Q: The target is a glutathione transferase from Pseudomonadota, or possibly one domain of it: MIEGINHITLTVSDLPRSLAFYERLGLRRRMTSPRSAYLEAGSLWLCLVKGDAIPAQDYSHIALHVAPAQFDTMAQRLADLPSWQENTSPGKSLYIQDPDGHKLELHAGTLEERLGALSRDPRPDRQIT

The starting minibinder is: QPTMLEAVLRAIRRMRRLMARSRNNSREIRRLKRRFERELREIDREARRAARKNLDFDERPIAQGQFSTRILAMANEFRRRQ

Backbone model:
Amino acid sequence: MIEGINHITLTVSDLPRSLAFYERLGLRRRMTSPRSAYLEAGSLWLCLVKGDAIPAQDYSHIALHVAPAQFDTMAQRLADLPSWQENTSPGKSLYIQDPDGHKLELHAGTLEERLGALSRDPRPDRQIT
Amino acid sequence: QPTMLEAVLRAIRRMRRLMARSRNNSREIRRLKRRFERELREIDREARRAARKNLDFDERPIAQGQFSTRILAMANEFRRRQ
Repeated sequence: MIEGINHITLTVSDLPRSLAFYERLGLRRRMTSPRSAYLEAGSLWLCLVKGDAIPAQDYSHIALHVAPAQFDTMAQRLADLPSWQENTSPGKSLYIQDPDGHKLELHAGTLEERLGALSRDPRPDRQIT
Repeated sequence: QPTMLEAVLRAIRRMRRLMARSRNNSREIRRLKRRFERELREIDREARRAARKNLDFDERPIAQGQFSTRILAMANEFRRRQ
């Protein structure tokens, strides 16, 4: 049975540039080599692999958790980064791109908070388990 | 906090400004601008239709995201080719 995400791998065109970007998000460098690097934040293992990056053109993105108490501070630090979507939903989110255009979301909410909000507005065509 | 429609209309305006600032006046770029303008008008119509549906907070980000990523894809292509 699957117990979670083991790691995420992103192809990046410039390892030093991408390392600097993800370290700015608070990830810690754990391994570097000429063609790859490993970064860590909590239980997240992010792998960067040098190559010709082809970021998704659709809504596909990765949401990284930010502690609610730290969200506003982080959003201020990252205010100059390119954004791909303005947040219009309840809750705290920042939608940013990495240097190769991989889409990221920084989000301070949890699945349980989201399910709680949905259950307070029940819909017959939605099922919560 | 803006509505979904306000956010999409702002993104459309930003894309129009990106195209207007280009100094490349080649025939290829003029054709690209015309193609993207048609797409932006389509997004405008679709976003207005979606706004009239009064989507729930779980549906709205999905609809907005589809508009946002179409605009982003155009902006990325335009930056590469200008």

A: All structures and effects described here come from computation, not from experiment.

Q: What does p.Pro61Met do in the binder's third helix?

A: The predicted effect is positive, and this candidate becomes the baseline. Pro61 makes a backbone hydrogen bond to target Tyr59, whereas methionine only grazes target Tyr59, Ser89 and Arg114. Nearby, one salt bridge replaces another. These contacts do not clearly explain the gain.

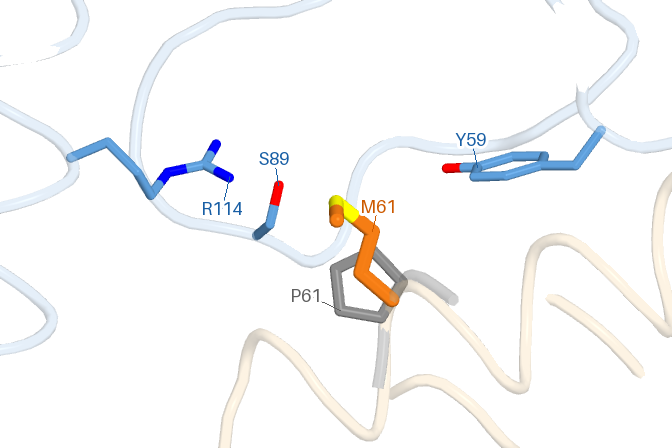
Binder p.Pro61Met with target Tyr59, Ser89 and Arg114, showing the old side chain in gray, the new in orange and target residues in blue. Throughout, dashed lines are the polar contacts of just the one model drawn; a bond that most other predictions lack is treated as absent in the text.

Q: And p.Asn76Gln, further along that helix?

A: It is computed to be neutral, so Asn76 stays. Both amides skim target Gln97, and the longer one also brushes target Gln57, suggesting a peripheral position.

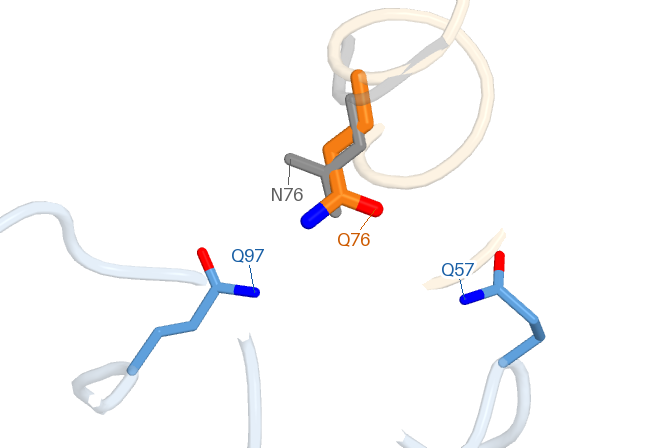
Binder p.Asn76Gln with target Gln57 and Gln97.

Q: What about p.Gly65Trp together with p.Leu72Arg, also in the third helix?

A: The pair is computed to be favorable, and both enter the baseline. Glycine hardly reaches the target, but tryptophan lies against target Gln57, Asp58, Tyr59 and Trp84. Arg72 gives up leucine's packing on target Trp84, Gln97 and Lys103, keeping only a light touch on Trp84. The broad indole ring plausibly fills vacant space, though neither mutation is isolated here.

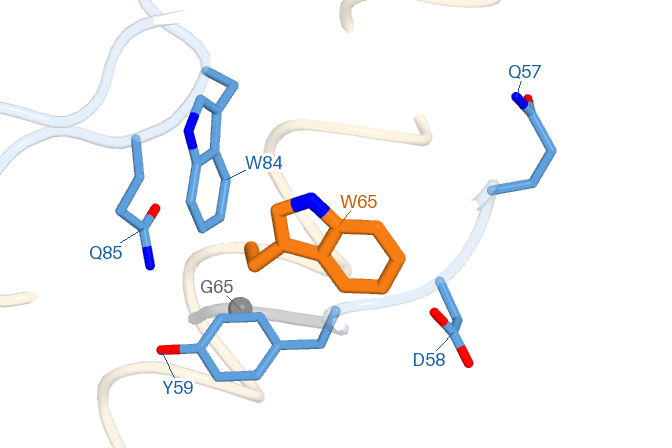
Binder p.Gly65Trp with target Gln57, Asp58, Tyr59, Trp84 and Gln85.

Q: How do the loop mutations p.Pro2Asn and p.Asp56Tyr fare together?

A: Their predicted effect is negative, and neither is kept. Asn2 loses proline's packing on target Glu86 and Thr88. Tyr56 trades a salt bridge to target Arg126 for packing on target Arg123 and a hydrogen bond to target Asp125. Either loss could be responsible.

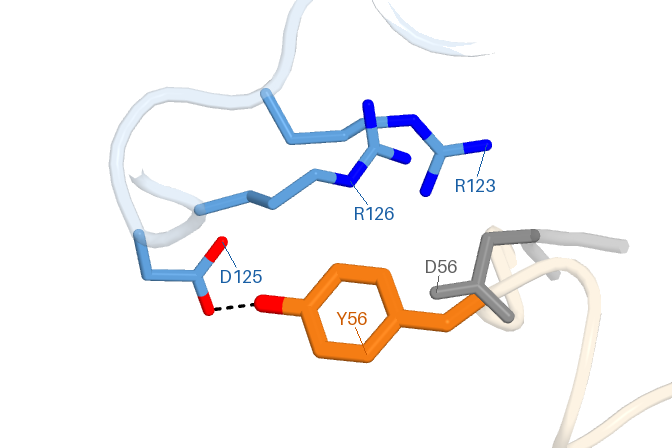
Binder p.Asp56Tyr with target Arg123, Asp125 and Arg126.

Q: What happens with p.Ala7Lys in the first helix and p.Gln64Thr in the third?

A: This candidate is computed to be unfavorable and is dropped. Lys7 adds a salt bridge to target Glu86, which alanine merely packs against. Gln64 hydrogen-bonds to target Gln85, Thr88 and the Glu86 backbone, while the shorter threonine holds no lasting contact. Losing that network is the likelier cause, though the two mutations are not separated.

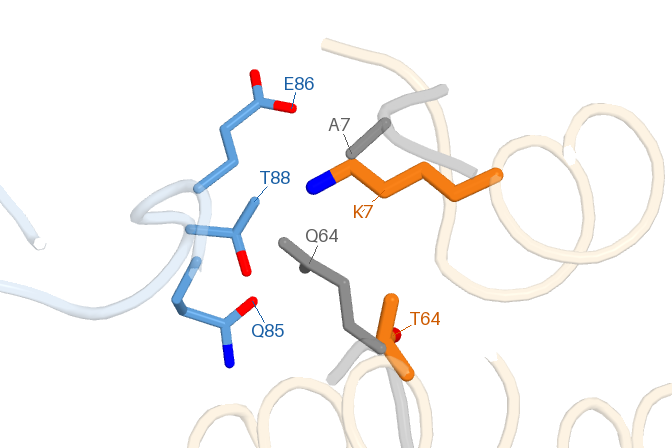
Binder p.Gln64Thr and p.Ala7Lys with target Gln85, Glu86 and Thr88.

Q: What does p.Phe57Glu do, early in the third helix?

A: The predicted effect is neutral, and the baseline stands. Phenylalanine rests on target Pro90, Ala117 and Leu118. Glutamate instead hydrogen-bonds to target Ser89 and forms a salt bridge with target Arg114. The polar gains may roughly offset the lost hydrophobic contact.

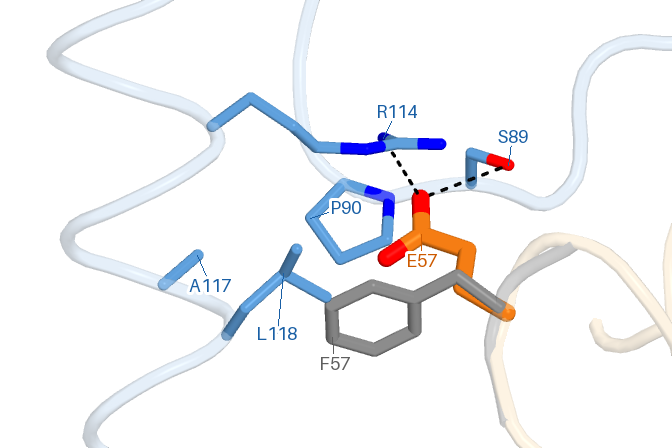
Binder p.Phe57Glu with target Ser89, Pro90, Arg114, Ala117 and Leu118.

Q: And p.Gln64Arg?

A: It is computed to be strongly unfavorable, so Gln64 remains. Arginine keeps a hydrogen bond to target Gln85 and gains a salt bridge with target Glu86, but loses the bonds to Thr88 and the Glu86 backbone. Charge pairing apparently cannot replace an amide that both donates and accepts hydrogen bonds along this target loop.

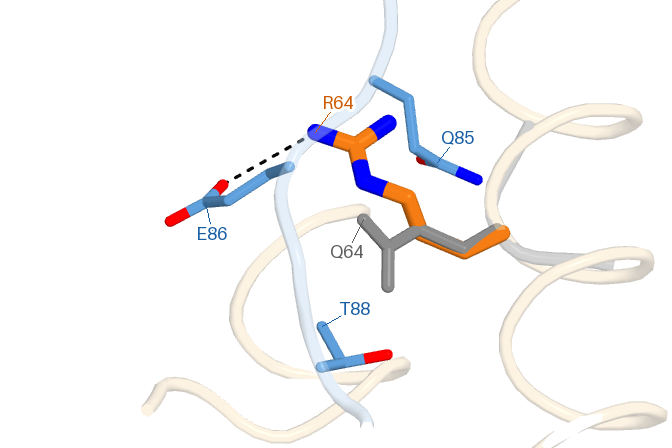
Binder p.Gln64Arg with target Gln85, Glu86 and Thr88.

Q: What about p.Leu55Pro, in the loop before the third helix?

A: The candidate is computed to be about level with the baseline and is not adopted. The backbone hydrogen bond from residue 55 to target Arg123 disappears, as does a bond from binder Asn54 to that arginine. These links seem dispensable.

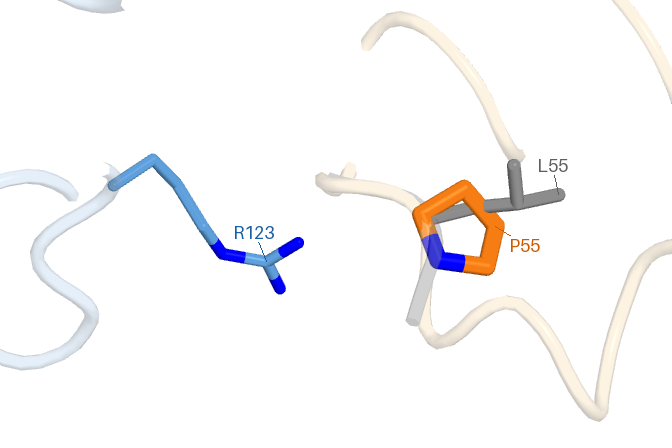
Binder p.Leu55Pro with target Arg123.

Q: Does p.Pro2Leu matter, at the binder's N-terminus?

A: Its predicted effect is negligible, and Pro2 stays. Leucine packs on target Glu86 and Thr88 as proline does, so the ring itself appears unnecessary.

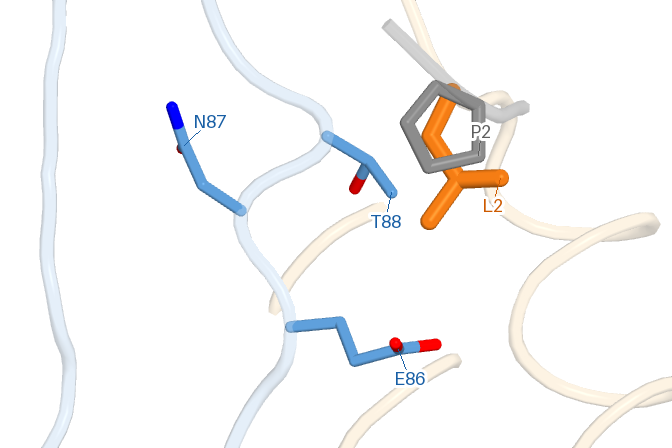
Binder p.Pro2Leu with target Glu86, Asn87 and Thr88.

Q: And p.Pro2Ser?

A: That is also computed to be neutral, leaving the baseline unchanged. Serine replaces the packing with a hydrogen bond to target Glu86. The position evidently accepts either nonpolar or small polar side chains.

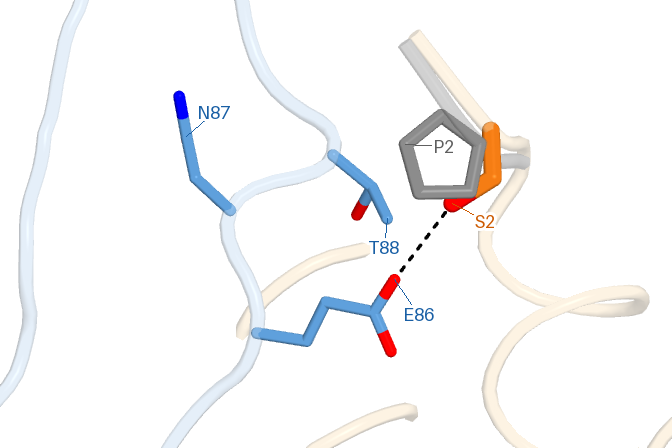
Binder p.Pro2Ser with target Glu86, Asn87 and Thr88.

Q: What comes of p.Met4Tyr, in the first helix, with p.Trp65Met?

A: The predicted effect is negative, and both are discarded. Residue 4 only grazes target Thr88 in either form. Met65 still packs on target Asp58, Tyr59 and Trp84 but no longer on Gln57. A flexible chain may cover this patch less well than a flat ring, although Tyr4 could share the blame.

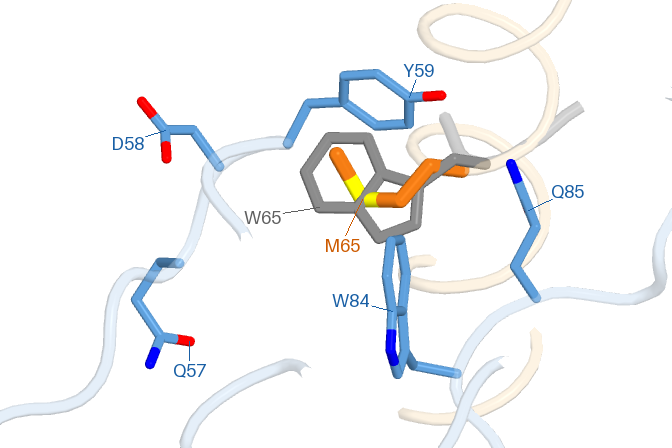
Binder p.Trp65Met with target Gln57, Asp58, Tyr59, Trp84 and Gln85.

Q: How does p.Gln64Asn fare?

A: Its predicted effect is strongly negative, so glutamine is retained. Asparagine keeps the hydrogen bond to the target's Glu86 backbone but loses both bonding and packing with Gln85 and Thr88. Binder Met61 also loses its backbone bond to target Gln85. The same amide, one carbon shorter, probably cannot span the site.

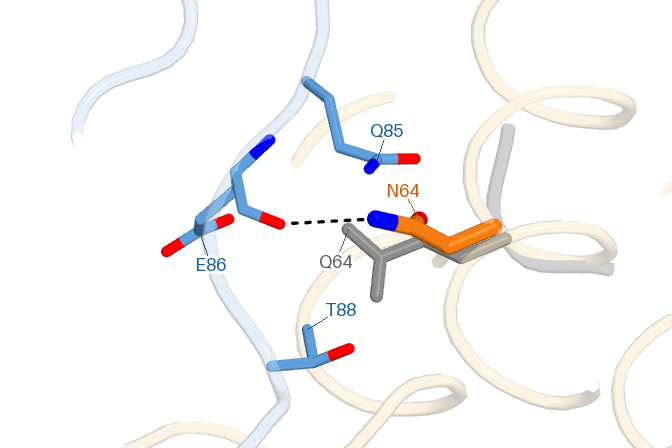
Binder p.Gln64Asn with target Gln85, Glu86 and Thr88.

Q: What about the reversion p.Met61Pro?

A: It is computed to be neutral, and Met61 stays. In this baseline, methionine packs on target Gln85, Thr88, Ser89 and Tyr95, while proline keeps only the backbone hydrogen bond to Gln85. Methionine's earlier advantage may therefore depend on its neighbors, which now include Trp65 and Arg72.

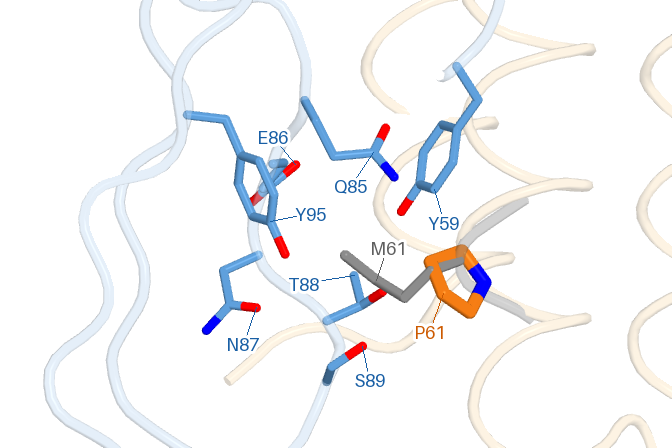
Binder p.Met61Pro with target Tyr59, Gln85, Glu86, Asn87, Thr88, Ser89 and Tyr95.

Q: And p.Phe57Leu?

A: The mutation is computed to be strongly favorable and joins the baseline. Leucine retains packing on target Pro90 and Leu118, leaves Ala117, and adds Ser89 and Arg114. Glutamate reaches those last two as well, so the advantage may lie in doing so while keeping hydrophobic contact. Binder Gln1 also gains hydrogen bonds to target Asn87 and the Gly91 backbone, while the binder's bonds to target Arg123 from Asn54 and Leu55 lapse.

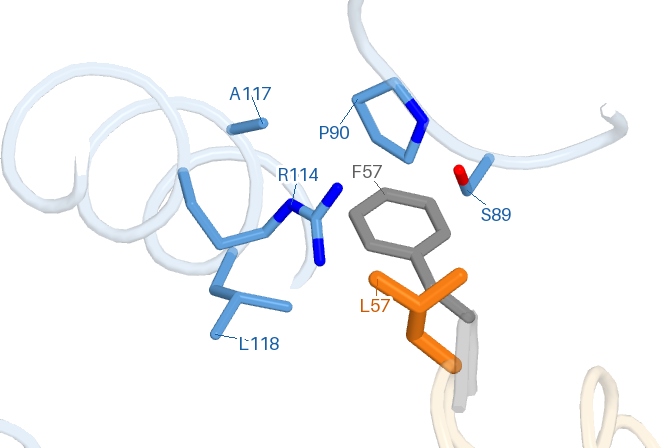
Binder p.Phe57Leu with target Ser89, Pro90, Arg114, Ala117 and Leu118.

Q: What does p.Arg72Gln do?

A: The predicted effect is neutral, so Arg72 is kept. Here arginine packs on target Trp84 and hydrogen-bonds to its backbone, whereas glutamine makes no stable contact. That tolerance suggests Trp65 contributes more to their joint gain.

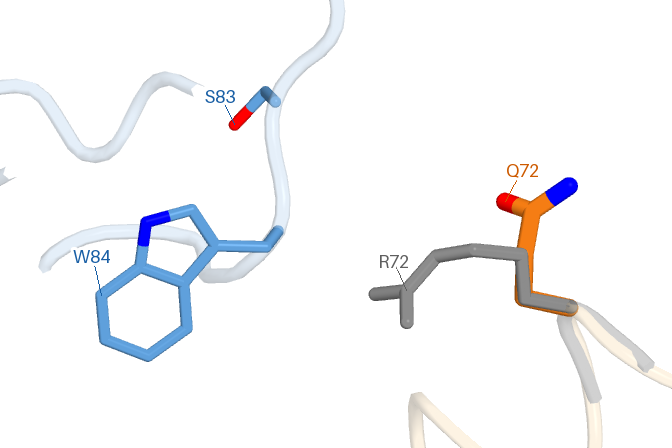
Binder p.Arg72Gln with target Ser83 and Trp84.

Q: And p.Met61Asn?

A: It is computed to make little difference, and the baseline holds. Asparagine keeps the backbone bond to target Gln85 and exchanges packing on target Gln85, Thr88 and Ser89 for a hydrogen bond to Ser89, apparently an even trade.

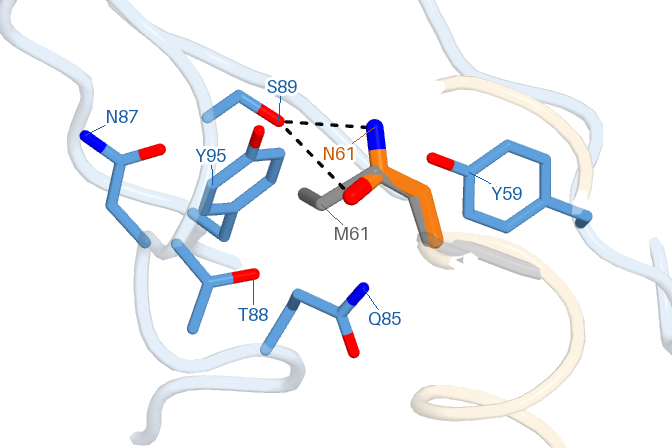
Binder p.Met61Asn with target Tyr59, Gln85, Asn87, Thr88, Ser89 and Tyr95.

Q: Which design is best overall?

A: The one carrying p.Phe57Leu, p.Pro61Met, p.Gly65Trp and p.Leu72Arg. It is predicted to be far better than the start, with a confidently modelled interface.

Its sequence is: QPTMLEAVLRAIRRMRRLMARSRNNSREIRRLKRRFERELREIDREARRAARKNLDLDERMIAQWQFSTRIRAMANEFRRRQ

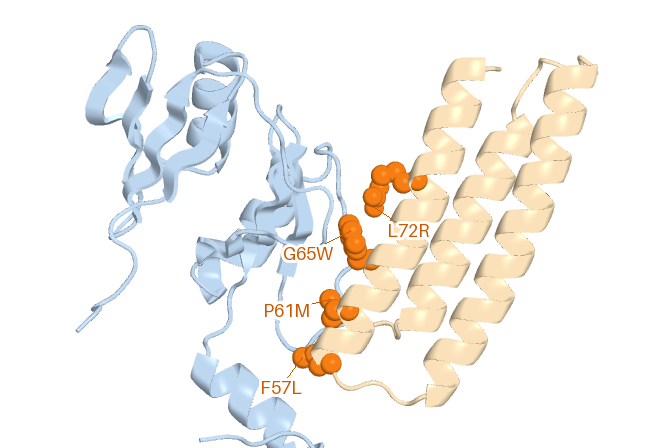
The final complex, with the target pale blue, the binder pale orange and side chains that differ from the start as orange spheres.

Q: What does this target want from a binder?

A: The predictions favor an interface carried by three positions in the binder's third helix. Position 64 suits glutamine, whose length and amide match target Gln85, Glu86 and Thr88. Position 57 does best with leucine, a branched hydrophobic side chain lying between target Pro90 and Leu118. Position 65 appears to want a broad aromatic against target Tyr59 and Trp84, though that evidence comes only from paired mutations.

Binder positions 2, 55, 61, 72 and 76 look more tolerant. The predictions argue most strongly against shortening Gln64 or replacing it with arginine, and more tentatively against losing Trp65 or the salt bridge from binder Asp56 to target Arg126. They give no support to trading an existing fit for a new salt bridge.